User: The target is a CsgD family DNA-binding transcriptional regulator from Aquisalimonas, or possibly one domain of it.

Target sequence: MVHERRRGQGCRRLRVGGLMKSDWFAGLQREIAAVGDVDQLGAVCERLCEHLKVPYYCFAMRLPTSFVDPALVVFDNYPEPFRDLYVELEGLNMDPVLLGTYEQSAPVYWDEVFAAVSPGSDQARFVEGAVRALGLLSGVSCGYRGARGQFAVLSVASRDDSAGLRRYLRAVAPRVMLAGACLHDSATRLLVEDPAQAVTPRERECLLWCAEGKTARETGELLSITERTVTFHLRNASAKLRVNSRQQAVARAVSLGIIEPRPVTVPTN

Starting minibinder sequence: SKKKSPEELKKEADKILIEIADNQQEIYGDAFMEDNPKKKEEFKEFVEEFKKEVPKLSKEEAKEKLNKGSEKIIEEVEEEEEQ

Co-folded model of the target and the binder:
Amino acid sequence: MVHERRRGQGCRRLRVGGLMKSDWFAGLQREIAAVGDVDQLGAVCERLCEHLKVPYYCFAMRLPTSFVDPALVVFDNYPEPFRDLYVELEGLNMDPVLLGTYEQSAPVYWDEVFAAVSPGSDQARFVEGAVRALGLLSGVSCGYRGARGQFAVLSVASRDDSAGLRRYLRAVAPRVMLAGACLHDSATRLLVEDPAQAVTPRERECLLWCAEGKTARETGELLSITERTVTFHLRNASAKLRVNSRQQAVARAVSLGIIEPRPVTVPTN
Amino acid sequence: SKKKSPEELKKEADKILIEIADNQQEIYGDAFMEDNPKKKEEFKEFVEEFKKEVPKLSKEEAKEKLNKGSEKIIEEVEEEEEQ
Repeated sequence: MVHERRRGQGCRRLRVGGLMKSDWFAGLQREIAAVGDVDQLGAVCERLCEHLKVPYYCFAMRLPTSFVDPALVVFDNYPEPFRDLYVELEGLNMDPVLLGTYEQSAPVYWDEVFAAVSPGSDQARFVEGAVRALGLLSGVSCGYRGARGQFAVLSVASRDDSAGLRRYLRAVAPRVMLAGACLHDSATRLLVEDPAQAVTPRERECLLWCAEGKTARETGELLSITERTVTFHLRNASAKLRVNSRQQAVARAVSLGIIEPRPVTVPTN
Repeated sequence: SKKKSPEELKKEADKILIEIADNQQEIYGDAFMEDNPKKKEEFKEFVEEFKKEVPKLSKEEAKEKLNKGSEKIIEEVEEEEEQ
């Protein structure tokens, strides 16, 4: 077997045979899919860490319940003071790992984002405070955005900051990424209301054309219904969304994942 | 707390370093040394000796010794694979 090797940083292929065997992961995937309540989500995260042999996890999901005060659900085994330190050091604004998961779908490696932080910055103070305070020195995180307006992050972490552990985290990152996708699916099923039930299909269609800047008359032409019927649908949607204007209804519908750009299909010739 | 003596803080640091060393032995054997039982045993012996030496070293000295020793053994495995 030929291994690709580079000195220092870069792509290395590691042998993680037992850890990459499909038997344990396929079993874990089925277990995650079968989760019937919220308490079981934490338990499957713990089993993920047992299989990966990485001691810490955090799975967090921001629910689409409010613009200004969205509900946040967190399952973690991080040292207890972490949550207080995160708030105290303004982690929602300063955590370069969290910000990285907003910017990319690929795994975010903590050593890379920490190294990119400017010395003396507020982000540097956050990293020093969280890293020094609790020993969460290395990790990998993956972000997930869903069609229902939710956002989730799965992180796994260690007190070990050695080059060997950082190489290991890269080798297991595909498993972390897939596990997080499975967790995101199950947590969404359990915690996130289906936005399709917030409004009717016709109400959604009217909102979508309104978001495109179409008038009620133009929308009626596009949907083969009267302008009065479009106005009725938009009024009903606004009432269901507890807002007073079409612009507010569109903004709310977009922000909560009730409408979004239609899925792109490959055109048939 | 303010009440923890330097000796208590050292004890806590030593425990953490021992846990890291045990974890490294477990995962690096599988990840880096799966096909190299001689190096796997060498790493096991290194960890056993490290645990005996940890109380005699400062926190910084012990951390450096652990990381340098584990890196050396991993590098030796990689050099052998290049031949």

Model: All structures and binding outcomes here are computed predictions rather than measurements.

User: Would the K63M, E78Y variant be a stronger or a weaker candidate for binding the target?

Model: Neither; the prediction is about the same. Both edits remove salt bridges from the binder's third helix, K63's to target D161 and E78's to target R167. M63 only grazes the target, but Y78 rests against target R12 and hydrogen-bonds to the backbone of R13. The binder shifts, and its new contacts may offset the lost ones. The starting design remains the parent sequence.

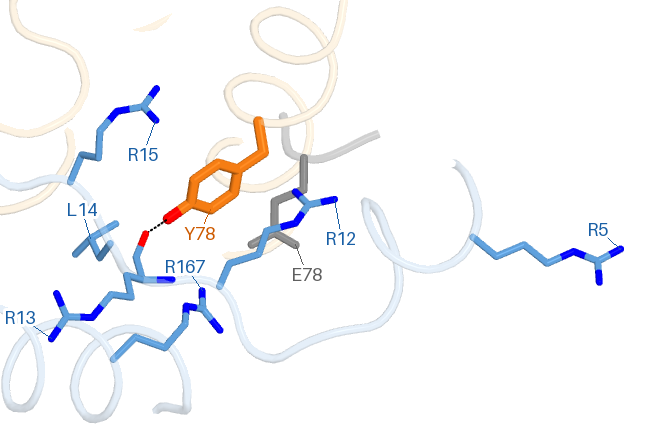
E78Y near target R12, R13 and R167, with the old side chain in gray, the new one in orange and target residues in blue. In every panel, a dashed line is a polar contact in that particular model; some don't hold up in repeat predictions, and the text doesn't count them.

User: How do E26D and F32W alter the way the binder recognises the target?

Model: Predicted recognition improves. In the first helix, D26 still lies against target K53 but lacks E26's salt bridge. F32 packed against target L14, G164 and R167, whereas W32 settles mainly on R167, and binder E78 gains contact with target R13. Tryptophan's broad ring may suit the arginine, though the edits' effects cannot be separated. Both enter the parent sequence.

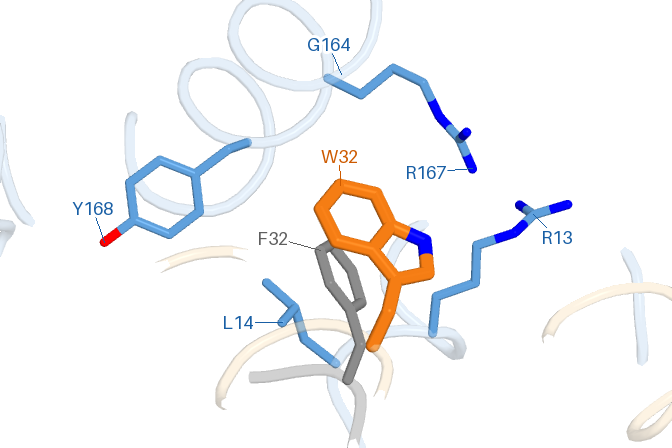
F32W beside target L14, G164, R167 and Y168.

User: Is the E82M variant a weaker or stronger partner for the target?

Model: Apparently neither, as modelled. Near the binder's C-terminus, E82 only brushes target R7, and M82 makes no lasting contact. The position seems peripheral, and the parent sequence keeps E82.

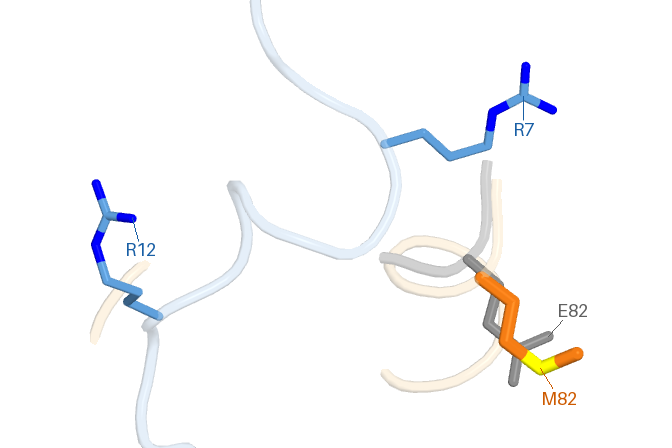
E82M with target R7 and R12.

User: Is the Q24M variant a stronger binder?

Model: No, it is predicted to be far weaker. Q24, in the first helix, packs against target D160 and hydrogen-bonds to it. Methionine cannot donate that bond and hardly reaches target D160 or S162. Salt bridges from binder D30 to target K53 and binder D35 to target R15 also disappear. This polar loop seems to need a polar partner, and Q24 stays.

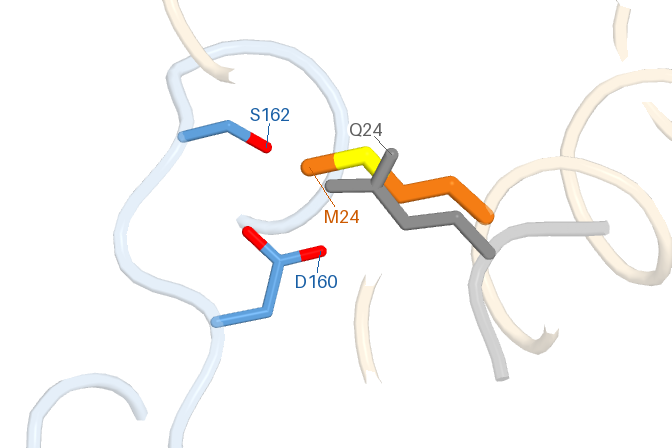
Q24M facing target D160 and S162.

User: Would E34D with E71Q make a stronger or a weaker candidate?

Model: Weaker, the prediction suggests. In a binder loop, the shorter D34 loses E34's faint contact with target R15. In the third helix, Q71 loses E71's hydrogen bond to the backbone of target A163. Binder W32 gains contact with target R15, but binder I16, Q24 and Y28 lose contacts along the target's R159 to S162 loop, which may be the greater cost. Neither edit is kept.

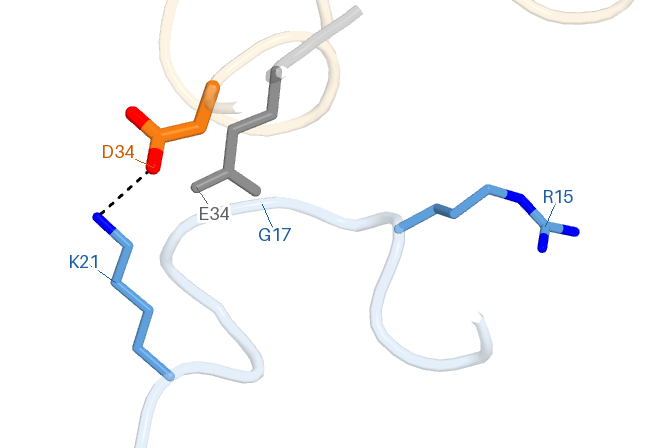
E34D near target R15, G17 and K21.

User: How does A31Y alter recognition of the target?

Model: Recognition is predicted to improve. A31, in the first helix, is too small to do more than skim target R13, L14 and Y168. Y31 packs against Y168 and A171 on a target helix. The ring probably covers nonpolar surface that alanine leaves open, outweighing losses elsewhere, such as binder Y28's packing against target L165. Y31 joins the parent sequence.

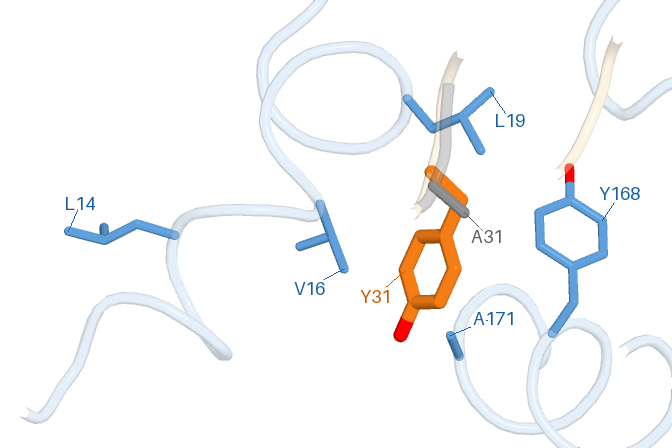
A31Y among target L19, Y168 and A171.

User: Is the I20L, Y31V variant a weaker or stronger partner?

Model: Far weaker, according to the prediction. In the first helix, I20 contacts target R159 and D160, while L20 keeps only D160. V31 sits against target V16 and L19 instead of Y168 and A171, and binder D30 loses its salt bridge to target K53. Valine may be too small to stand in for the ring, though I20L could share the blame. Both edits are dropped.

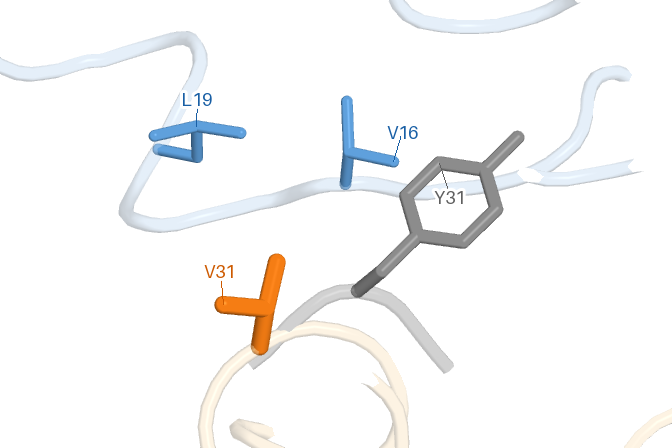
Y31V near target V16 and L19, with the old binder laid onto the new pose.

User: Is the I27D variant a stronger binder?

Model: No, predicted binding is far weaker. I27, in the first helix, nestles against target K53 and Y168, and with D27 the binder has no reliable placement. Although a lysine is close, this spot probably needs hydrophobic packing against its carbon chain and the tyrosine ring, where burying a carboxylate is costly. I27 stays.

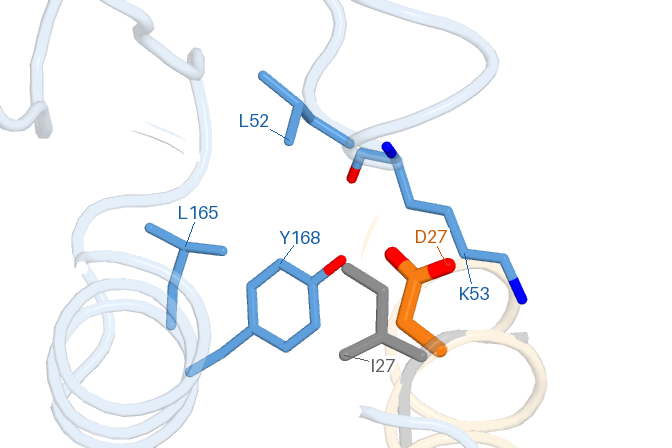
I27D among target L52, K53, L165 and Y168.

User: Would D26E with Y31L make a stronger or a weaker candidate?

Model: Weaker, it seems from the modelling. Binder position 26 lies against target K53 with either acid. L31 contacts target L19 rather than Y168 and A171. Binder W32 trades target G164 and R167 for L14, and binder D30's salt bridge to target K53 breaks. As with valine, the loss of the ring is a plausible cause, but this step does not isolate it. The parent sequence is unchanged.

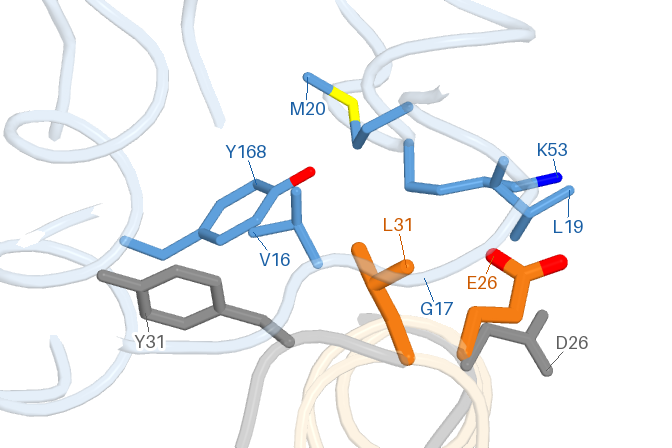
Y31L and D26E near target L19, K53 and Y168, with the old binder laid onto the new pose.

User: How do Y31P and E79K alter recognition?

Model: Predicted recognition worsens sharply. P31 gives up the packing on target Y168 and A171, while position 79, in the third helix, has no lasting contact before or after. The binder shifts, parting its I27 from target K53 and its Y28 from target S162. Proline is the likelier cause, since it removes the ring and tends to disrupt helices. Neither edit is carried forward.

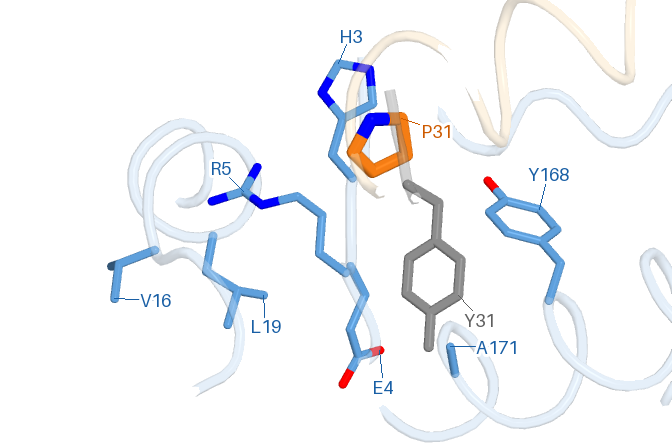
Y31P with target L19, Y168 and A171.

User: Is the E19L, E71D variant a weaker or stronger partner?

Model: Much weaker, it appears from the prediction, which cannot place the binder with confidence. In the parent sequence, binder E19 only lightly touches target R159, and binder E71 does the same with target A163. Such faint contacts do not explain so large a drop, although leucine does remove a negative charge near an arginine. Both glutamates stay.

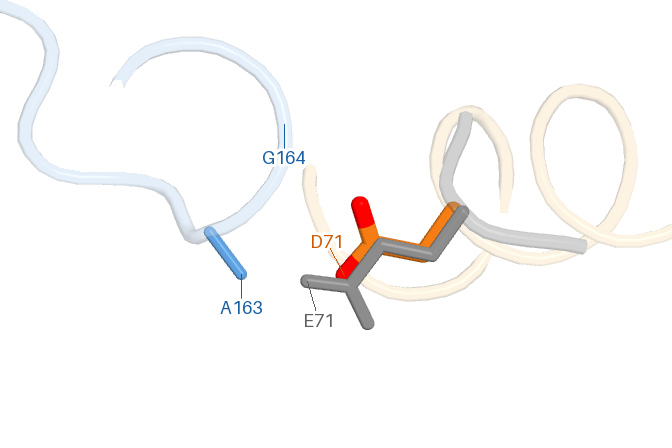
E71D near target A163 and G164, with the variant laid onto the earlier design's pose.

User: Is the Q83Y variant a stronger binder?

Model: No, it is expected to bind about as well. Q83, the binder's terminal residue, has no persistent contact, and Y83 merely grazes target G8. A ring seems to add little with so little to rest on. The parent sequence keeps Q83.

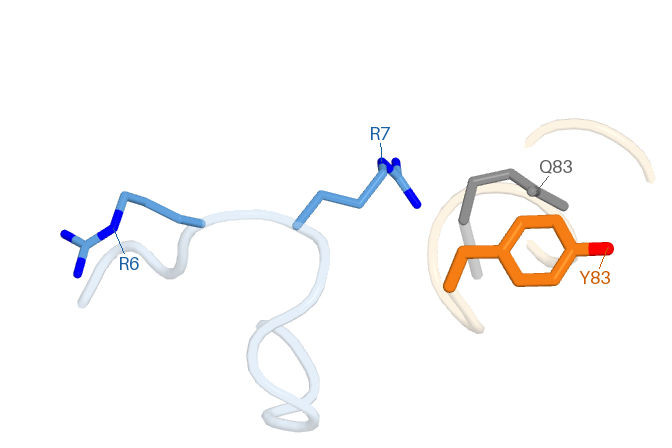
Q83Y near target R6 and R7.

User: Would Q24N with D30Q make a stronger or a weaker candidate?

Model: A far weaker one, as computed. N24 preserves Q24's hydrogen bond to target D160. Further along the first helix, neutral Q30 loses D30's salt bridge to target K53 and only brushes target R15 and L19. Binder D26 also leaves K53. That points to the lost charge pair, though asparagine's shorter reach may contribute. Both edits are set aside.

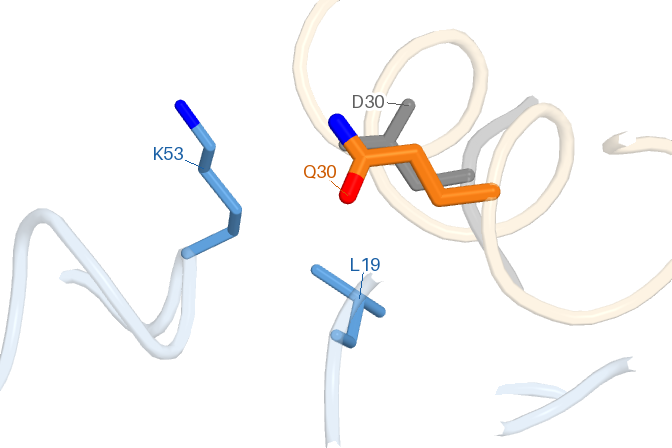
D30Q with target L19 and K53.

User: How do Q24R and G29N alter recognition?

Model: Modelled recognition improves. Where Q24 hydrogen-bonds to target D160, R24 packs against it, forms a salt bridge with it and hydrogen-bonds to target S162. Position 29, also in the first helix, has no stable target contact either way. Binder Y28 loses its hold on target S162, G164 and L165, while binder D30 and E34 gain packing on target K53 and G17, respectively. A long cationic side chain suits this acidic loop and probably drives the gain, though replacing glycine could also steady the helix. Both edits enter the parent sequence.

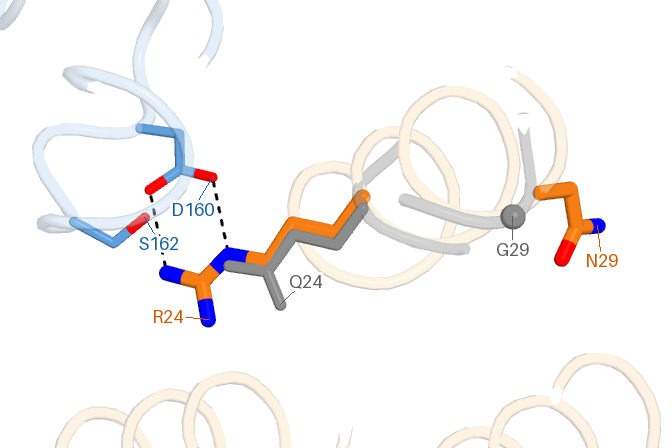
Q24R and G29N with target D160 and S162.

User: Is the R24M, K63I variant a weaker or stronger partner?

Model: Weaker, by prediction. M24 scarcely meets target D160 and S162, and I63 loses K63's salt bridge to target D161. Binder W32 also slips off target G164. Both edits take positive charge away from the acidic loop, and the earlier Q24M result suggests that methionine at 24 accounts for at least part of the loss. R24 and K63 stay.

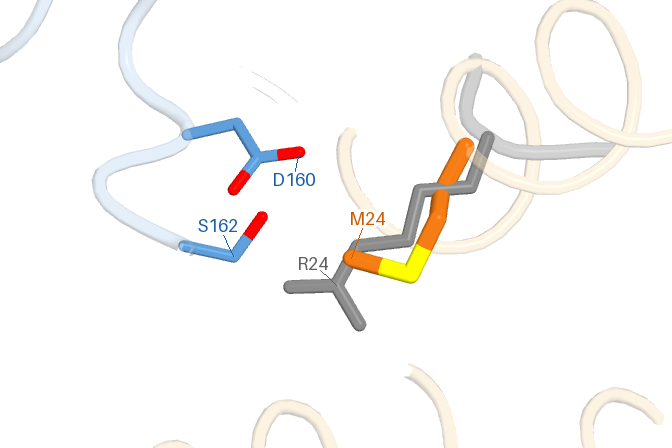
R24M beside target D160 and S162.

User: Is the R24D variant a stronger binder?

Model: No, it is predicted to be far weaker, and no dependable binding arrangement emerges. The edit removes R24's salt bridge to target D160 and its hydrogen bond to target S162. It also brings a negative charge toward D160, probably turning attraction into repulsion. R24 stays.

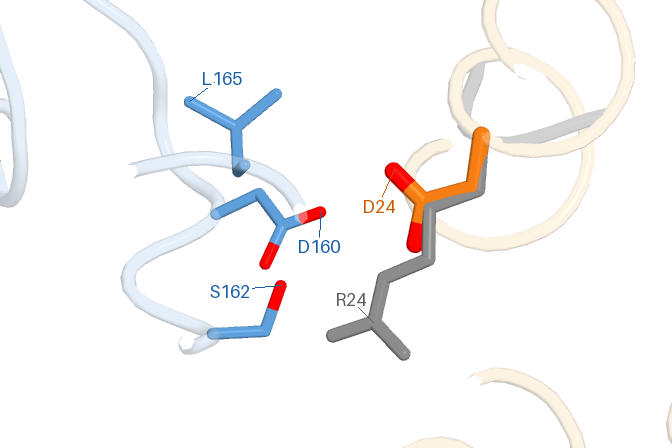
R24D near target D160, S162 and L165, with the variant laid onto the earlier design's pose.

User: Which design comes out best, and what does this target want from a binder?

Model: The best carries Q24R, E26D, G29N, A31Y and F32W. It is predicted to bind far better than the starting design, with a confidently modelled interface.

Best sequence: SKKKSPEELKKEADKILIEIADNRQDIYNDYWMEDNPKKKEEFKEFVEEFKKEVPKLSKEEAKEKLNKGSEKIIEEVEEEEEQ

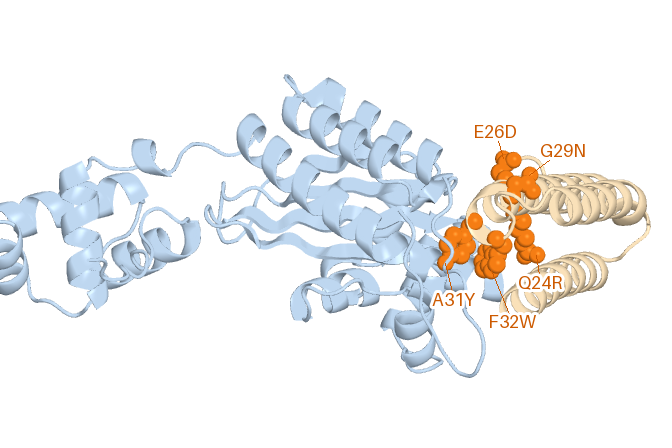
The whole final complex, with the target in pale blue, the binder in pale orange and side chains that differ from the start as orange spheres.

The predictions favor a first helix that matches each patch of the target in turn. At the acidic loop, they favor a hydrogen-bond donor at binder position 24, with arginine best among those tried, reaching target D160 and S162. Around it, binder I16, E19 and I20 meet target R159, and binder N23 bonds to the backbone of target K53.

Around target Y168, they favor hydrophobic and aromatic side chains: binder I27 against K53 and Y168, Y31 against L19, Y168 and A171, and W32 against G164, R167 and Y168. They also appear to favor an acid at binder position 30 for target K53. Support for W32 and D30 comes only from paired edits. The third helix adds salt bridges from binder K63 to target D161 and binder E78 to target R167, though these seem more replaceable, and edits at binder positions 82 and 83 change little.

The predictions argue against methionine or aspartate at binder position 24 and aspartate at 27. With the caution due to paired edits, they also argue against neutralising D30 or replacing Y31 with valine, leucine or proline.